The target is human COQ4, a mitochondrial ubiquinone biosynthesis protein: SDGAGPLYSHHLPTSPLQKGLLAAGSAAMALYNPYRHDMVAVLGETTGHRTLKVLRDQMRRDPEGAQILQERPRISTSTLDLGKLQSLPEGSLGREYLRFLDVNRVSPDTRAPTRFVDDEELAYVIQRYREVHDMLHTLLGMPTNILGEIVVKWFEAVQTGLPMCILGAFFGPIRLGAQSLQVLVSELIPWAVQNGRRAPCVLNLYYERRWEQSLRALREELGITAPPMHVQGLA

The starting binder is an antibody Fv: VH: QVQLVQSGAEVKKPGASVKVSCKASGYTFTDYWMHWVRQAPGQGLEWMGHINPNTGGNKYAQNFQDRVTMTRDTSISTAYMELSRLRSDDTAVYYCAREGKTNTTWGYFDYWGQGTTVTVSS VL: DIVMSQSPSSLSASVGDRVTITCKSSQSVLHSQNNKNWLAWYQQKPGKSPKLLIYWASTRESGVPDRFSGSGSGTDFTLTISSLQPEDFATYYCQQHYSWYTFGQGTKLEIK

Structure prediction before any mutation:
């Protein structure tokens, strides 16, 4: 009964009312269980259209970002050469990304495909954001515990303006204890916001062409500073 | 040892199509972008476009956008460039070139094929 | 599209001469993020494929003699051969990779 073919693989056309219901439902589910990454994805897809347009437009103006939009690189189990990444020097972006995946037991293939964005190019942008999210943990030196995720969400909210990032940043702290919340508000949020404002848009980085780059050199290029404290022990 | 070996010379009539192949060896084919550059007799180098062999993604120069197709077959490490609706001014040597990369740089062509002469005449 | 213009289109020089070739881009190729000019120089001898000489406007590729040097920034770039050798007879091209890829029209260097 769909008269037009899909705009892209997995696209599910939805009405504005259906988008509203999906957004509300996914927001409620993600707040109830922050580990429902599928619900976070639905929220981002149903609420992000205008922000995704802004992100896409600025990527087009950046030389590296324009290459990403044209090439449509993917970060997944089928596109990554894990043996190659393992062979890279200690401290390279690729080696540290592999370490992040191993330590946190994360796979790129656990991310849901994009479904509810009604523009093929914008669907790629949000998919790319999801695929590089783990790079942001690596760049910022943040673990995947609740506190670390909230800090990354503050950085992402400043960088992207995506509604799902803003909501995660403001409502994620609900599950924190008093000490973690105090440290978050007094130390970590100011650090994340400062770095988010100072660094260039990290969606403009073609990570697949930078695997061999020293992570230290990359942080210096971006102006990303060391975190004010070690977050792993505070969870 | 990196090597790019192209298919042999072609003679075509106006309106036909030509497909040039470029077989890569000595490196991981999918790790590096492959470019096509042509050179008309007595003229300079003209970038036609590229393909990312890993994804199949490509970008063509504006002058060729509606006539060129760049593809690859990763199983035999081979890139292809097909130019359709040939005109006499498409007579040129066509090169494939690998875009090199290091820890901090890319965008330059470090290895080139030997060139394929395509002659378009009535 | 960034248009690359080289001058002169051809020149003749003697062995031992200092030769200067210029390249202008229609817009800046300086990438502010890494402060590098995304410009390369190539040498092409008759009947041969091009060979990379210089990248990032001024960095010599491995194996390139130190008589070749590149300079300039933004929109204006220069390739200099400090003491011309007989094997330097060739055509030289600049190429930007800041916004996709375009070549200059070339400078043919003839040895008297």

The site joins two mostly helical stretches of COQ4, Arg61 to Glu71 and Pro200 to Leu222, along with Lys84. The heavy chain gathers around target Glu71 and Arg209, while the light chain covers Pro63 and reaches Glu221. All structures and binding effects here are model predictions, and experiments might show something different.

Binder residues are always marked heavy or light, and unmarked residues belong to the target. Numbering runs sequentially along each chain and follows no antibody scheme. Each candidate is compared with the parent sequence, the best design up to that point.

What does heavy H50R do in CDR-H2?

Prediction: Binding is about the same, and the parent sequence stays. The histidine hydrogen bonds to target Glu71, whereas arginine forms a salt bridge with it and hydrogen bonds to Gln67. Further contacts appear elsewhere without a net benefit, perhaps because confining a long, charged side chain has its own cost.

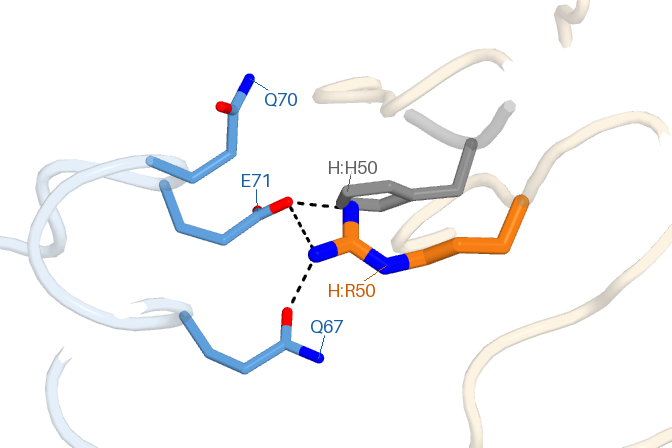
Heavy H50R beside target Gln67, Gln70 and Glu71, with the old side chain gray, the new one orange and target residues blue. Each close-up shows one of several predicted models, with close polar atoms joined by dashes; some don't hold up in repeat predictions, and the text doesn't count them.

How does heavy W106F + light Q33S fare?

Prediction: Binding is much weaker, so neither change is kept. In the parent sequence, heavy Trp106 of CDR-H3 lies against Glu64, Arg209 and Arg210, while light Gln33 of CDR-L1 touches Pro200 and hydrogen bonds to Glu221. Smaller side chains may fall short of these partners, but the candidate cannot be placed reliably, and neither change is tested alone.

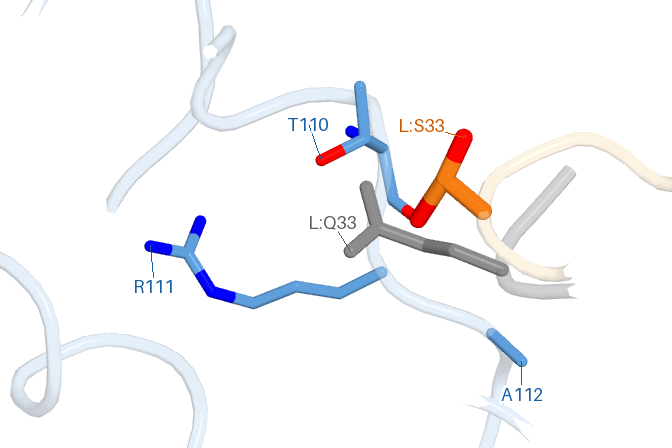
Light Q33S, with the old binder laid onto the new pose and target Thr110, Arg111 and Ala112 drawn.

What follows from heavy H50Y + heavy T105Y?

Prediction: Binding is much stronger, and this becomes the parent sequence. Heavy Tyr50 keeps the hydrogen bond to Glu71 and adds packing against it, while light Trp100 gains contact with Ala66. Heavy position 105, in CDR-H3, has no steady partner before or after. A closer fit around Glu71 is the likelier explanation, although the two changes arrive together.

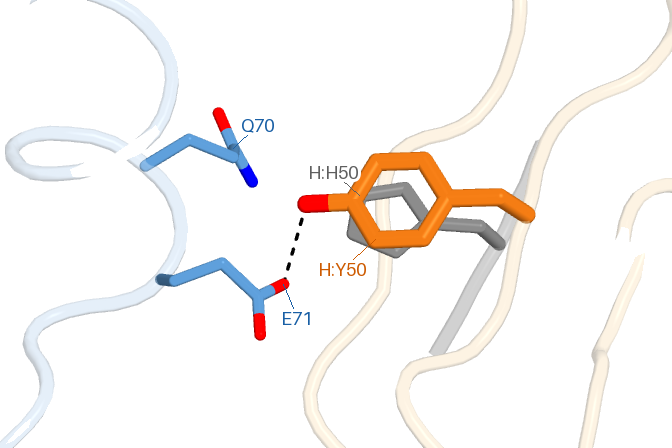
Heavy H50Y with target Gln70 and Glu71.

What happens with heavy W33Y + heavy K59F + light H31A?

Prediction: Much weaker binding is expected, and the candidate is dropped. In CDR-H1, heavy Tyr33 trades the tryptophan's packing on Gln67 and Tyr206 for hydrogen bonds to Glu71 and Tyr206. Heavy Phe59 rests on Gln70 as the lysine does. Light Ala31 loses the histidine's hydrogen bond to Asp62 and its contact with Pro63.

Elsewhere, heavy Asn52 and heavy Asn58 lose their hydrogen bonds, and heavy Trp106 leaves Arg210. With losses this widespread, no single change can be blamed.

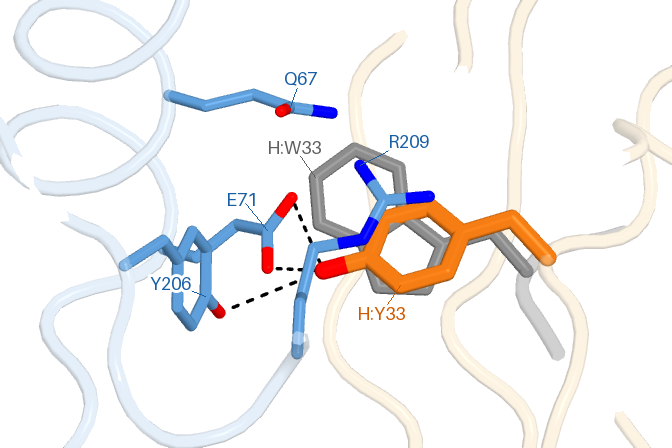
Heavy W33Y among target Gln67, Glu71, Tyr206 and Arg209.

Where does heavy N103Q + light Y98W + light W100N lead?

Prediction: Binding is much weaker, and the parent sequence stands. Heavy Asn103 only grazes Gln213, but in CDR-L3, light Tyr98 lies on Pro63 and light Trp100 covers Ala66, Gln67 and Gln70. Replacing that broad tryptophan ring with a small amide could be costly, though there is no trustworthy model of the new complex to confirm it.

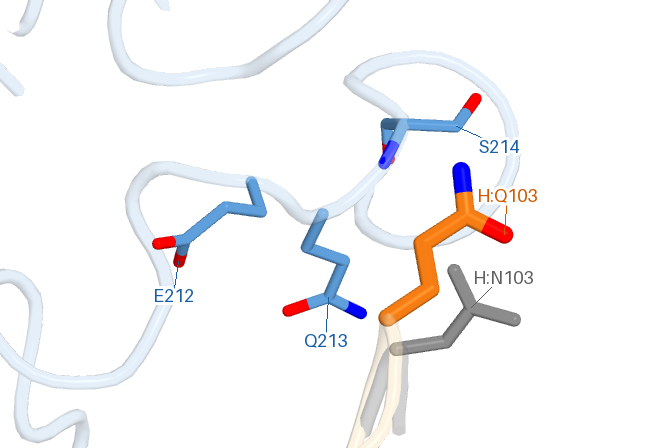
Heavy N103Q with target Glu212, Gln213 and Ser214.

What about heavy Y50W + heavy Y105T?

Prediction: The pair gives much weaker binding and is set aside. Its position on the target is uncertain. Heavy Thr105 merely restores the starting residue, so suspicion falls on heavy Trp50. Tryptophan is bulkier than tyrosine and lacks its hydroxyl, which may make it a poor fit beside Glu71.

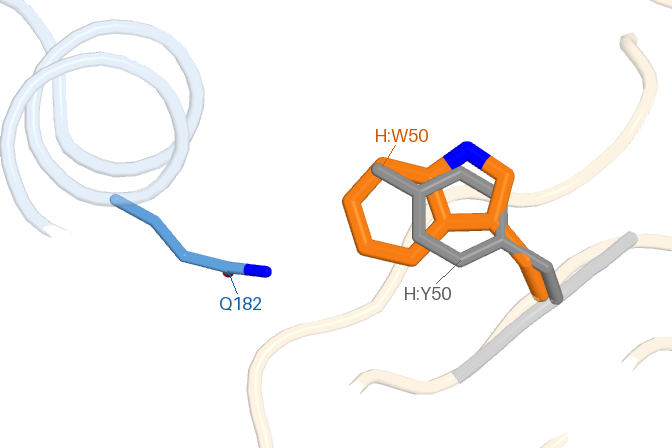
Heavy Y50W, with the old binder laid onto the new pose and target Gln182 drawn.

How does heavy W33Y + heavy N58T + light W38Y compare?

Prediction: Binding is much stronger, and all three changes carry forward. Heavy Tyr33 retains the tryptophan's packing on Glu71 and Arg209 and adds hydrogen bonds to Glu71 and Tyr206. Heavy Thr58 preserves a backbone hydrogen bond to Gln70, and light Tyr38 still sits on Pro63.

A hydroxyl plausibly suits the polar surroundings of heavy position 33, but the credit cannot be divided. The earlier candidate containing heavy W33Y makes the same hydrogen bonds and fares badly, so the accompanying changes matter.

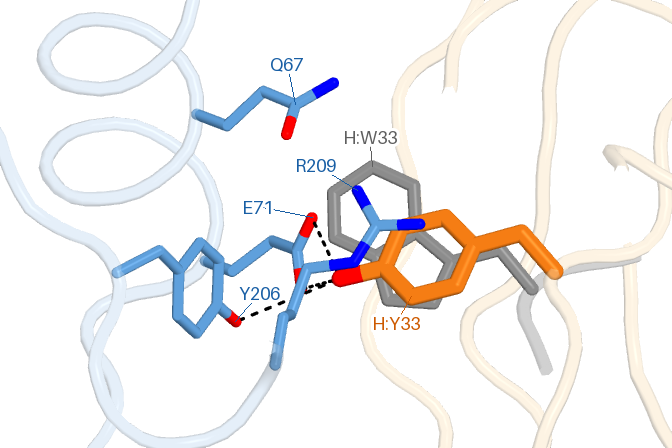
Heavy W33Y with target Gln67, Glu71, Tyr206 and Arg209.

What is the effect of heavy Y50Q alone?

Prediction: Binding is weaker, so the tyrosine stays. Glutamine still hydrogen bonds to Glu71 but no longer packs against it, and a new contact between heavy Asn103 and Gln213 does not compensate. This single change suggests that the ring contributes something beyond holding a hydrogen bond donor in place.

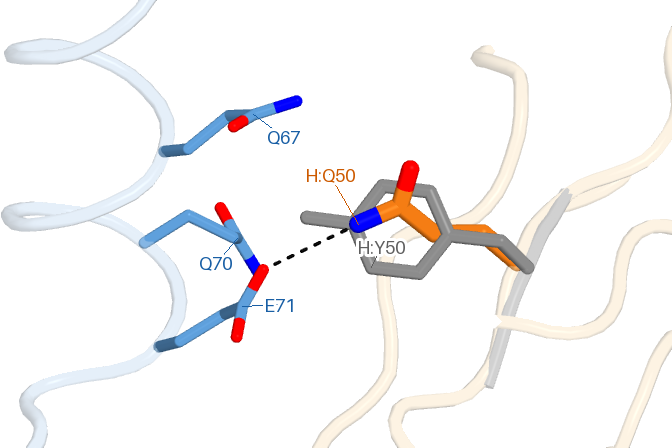
Heavy Y50Q beside target Gln67, Gln70 and Glu71.

What comes of heavy Y50W + heavy T58N + light Y38W?

Prediction: Much weaker binding results, and nothing is kept. In the parent sequence these positions meet Glu71, Gln70 and Pro63, respectively, but the candidate has no dependable pose for comparison. Two changes restore residues found in earlier parent sequences, which again points, indirectly, to heavy Trp50.

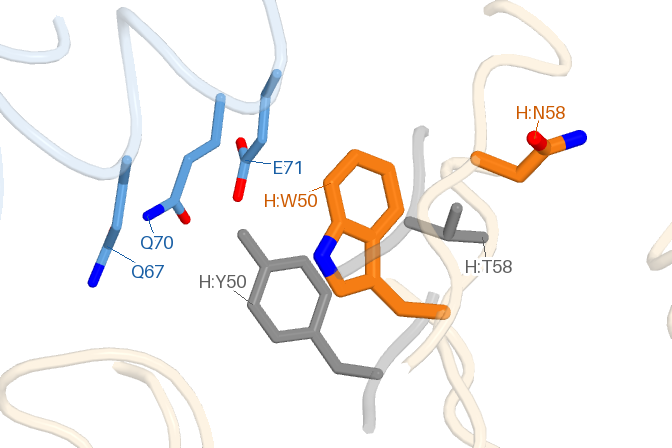
Heavy Y50W + heavy T58N with target Gln67, Gln70 and Glu71.

What does heavy K101H + heavy Y105I do in CDR-H3?

Prediction: Binding is weaker, leaving the parent sequence in place. Heavy Lys101 forms a salt bridge with Glu212, which histidine exchanges for a hydrogen bond to the Arg209 backbone. Neither residue at heavy position 105 makes steady contact. Heavy Tyr33 gains packing on Gln67, while light Tyr101 loses its hydrogen bond there. Histidine is mostly neutral, so the lost charge pair is a reasonable suspect.

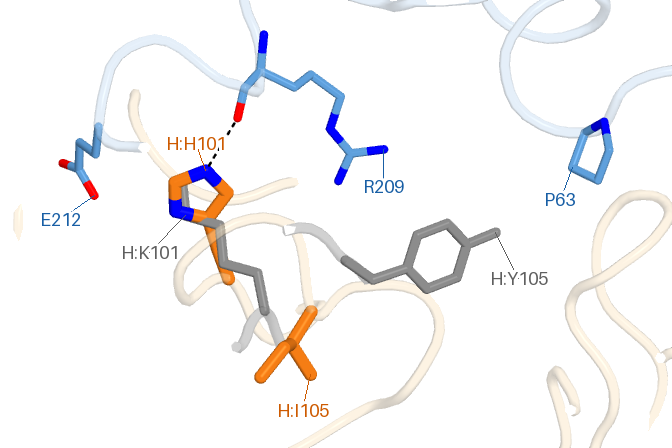
Heavy K101H + heavy Y105I with target Pro63, Arg209 and Glu212.

What does light H31Y + light Q33R do in CDR-L1?

Prediction: Binding is stronger, making this the new parent sequence. Light Tyr31 keeps the histidine's contacts with Asp62 and Pro63 and adds packing on Asp62. Where the glutamine touches only Pro200, light Arg33 also forms salt bridges with Glu64 and Glu221, lies along Leu205 and Leu222, and hydrogen bonds to the Asn204 backbone.

A long, positive side chain seems well suited to linking the site's two stretches, despite the like charge of nearby Arg210. Heavy Thr104 and heavy Trp106 gain contacts too, and either change may contribute to the improvement.

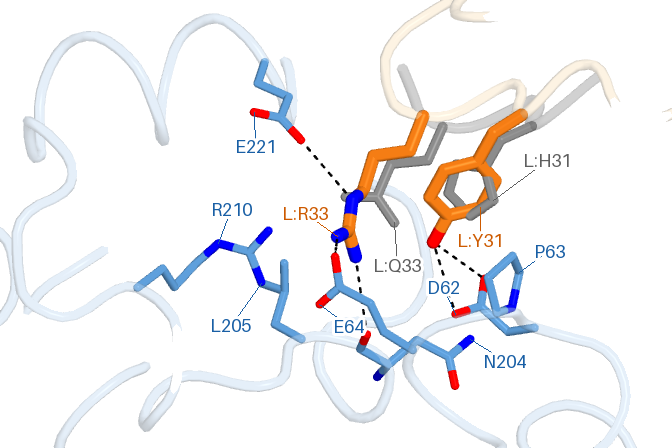
Light H31Y + light Q33R with target Asp62, Pro63, Glu64, Asn204, Leu205, Arg210 and Glu221.

How does light Y98I turn out?

Prediction: Weaker binding is expected, and the tyrosine is retained. Both side chains touch Pro63, so the local contacts do not explain the difference, although aromatic rings often stack well on proline. The effect may be indirect: heavy Thr104 loses contacts with Arg210, Glu212 and Gln213, even as heavy Asn103 and light Asn34 gain others.

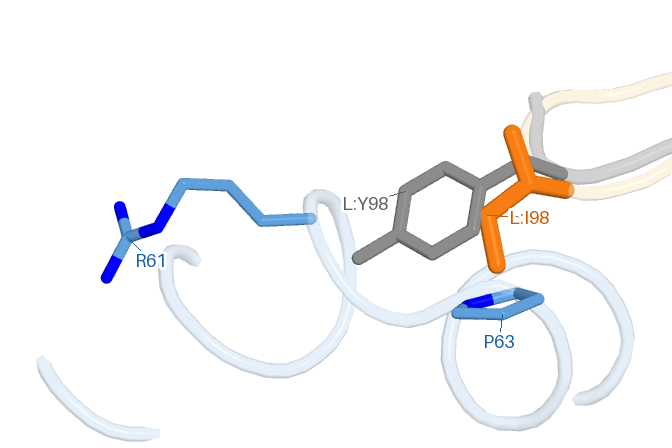
Light Y98I beside target Arg61 and Pro63.

And heavy T104N?

Prediction: Binding is essentially unchanged, and the parent sequence stays. Like the threonine, asparagine packs on Arg210 and Gln213 and makes a backbone hydrogen bond to Arg210. It gives up the Glu212 contact and the hydrogen bond to Gln213. The salt bridges from heavy Lys101 to Glu212 and from light Arg33 to Glu221 also disappear, a caution against treating any one modelled contact as essential.

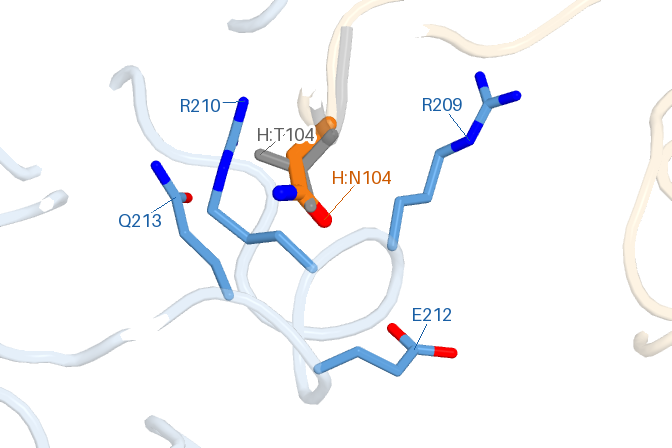
Heavy T104N with target Arg209, Arg210, Glu212 and Gln213.

What results from heavy K101W + heavy Y105L?

Prediction: Binding is much weaker, and both changes are discarded. Heavy Trp101 touches Glu212 and hydrogen bonds to the Arg209 backbone, but cannot replace the lysine's salt bridge. In this parent sequence, heavy Tyr105 packs on and hydrogen bonds to Glu221, whereas leucine finds no steady partner. Heavy Thr104 also loses contacts, and heavy Asp31 comes near the similarly charged Glu212. Lost polar contacts and added repulsion probably combine.

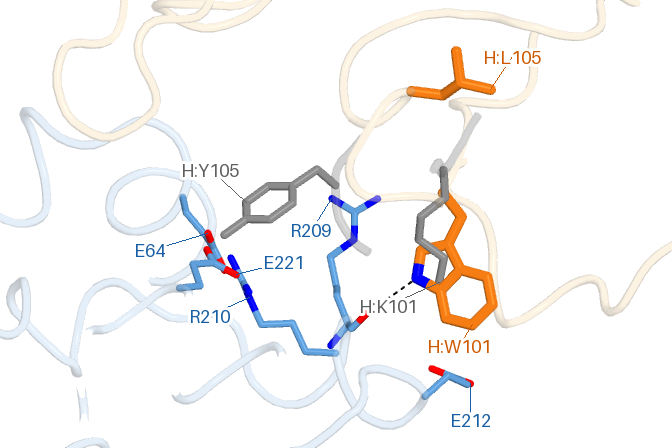
Heavy K101W + heavy Y105L with target Glu64, Arg209, Arg210, Glu212 and Glu221.

The best design overall carries heavy W33Y + H50Y + N58T + T105Y and light H31Y + Q33R + W38Y. Its predicted binding is much stronger than that of the starting binder, and its interface is modelled with confidence.

Its sequence is: VH: QVQLVQSGAEVKKPGASVKVSCKASGYTFTDYYMHWVRQAPGQGLEWMGYINPNTGGTKYAQNFQDRVTMTRDTSISTAYMELSRLRSDDTAVYYCAREGKTNTYWGYFDYWGQGTTVTVSS VL: DIVMSQSPSSLSASVGDRVTITCKSSQSVLYSRNNKNYLAWYQQKPGKSPKLLIYWASTRESGVPDRFSGSGSGTDFTLTISSLQPEDFATYYCQQHYSWYTFGQGTKLEIK

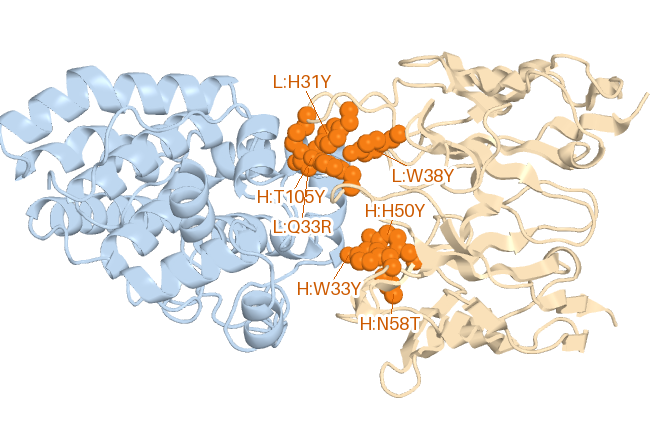
The whole final complex, with the target pale blue, the binder pale orange and side chains that differ from the start as orange spheres.

Against this site, the predictions favor rings that both pack and donate hydrogen bonds. Heavy Tyr33 and heavy Tyr50 meet target Glu71 this way, supported by heavy Asn52. Tyrosines at light positions 31, 38 and 98 surround Pro63. Broad tryptophan surfaces appear useful at heavy position 106, which spans both stretches, and light position 100, which covers Ala66, Gln67 and Gln70.

The favored design also matches charges: light Arg33 with Glu64 and Glu221, heavy Lys101 with Glu212, and the untested heavy Asp31 and heavy Glu99 with Lys84 and Arg209, respectively. Heavy position 104 accepts either threonine or asparagine.

The predictions argue against tryptophan or glutamine at heavy position 50 and isoleucine at light position 98. More tentatively, since the changes come in groups, they disfavor shrinking heavy Trp106 or light Trp100, placing very small residues at light positions 31 and 33, and replacing heavy Lys101 and heavy Tyr105 together with side chains that lack their charge and hydroxyl.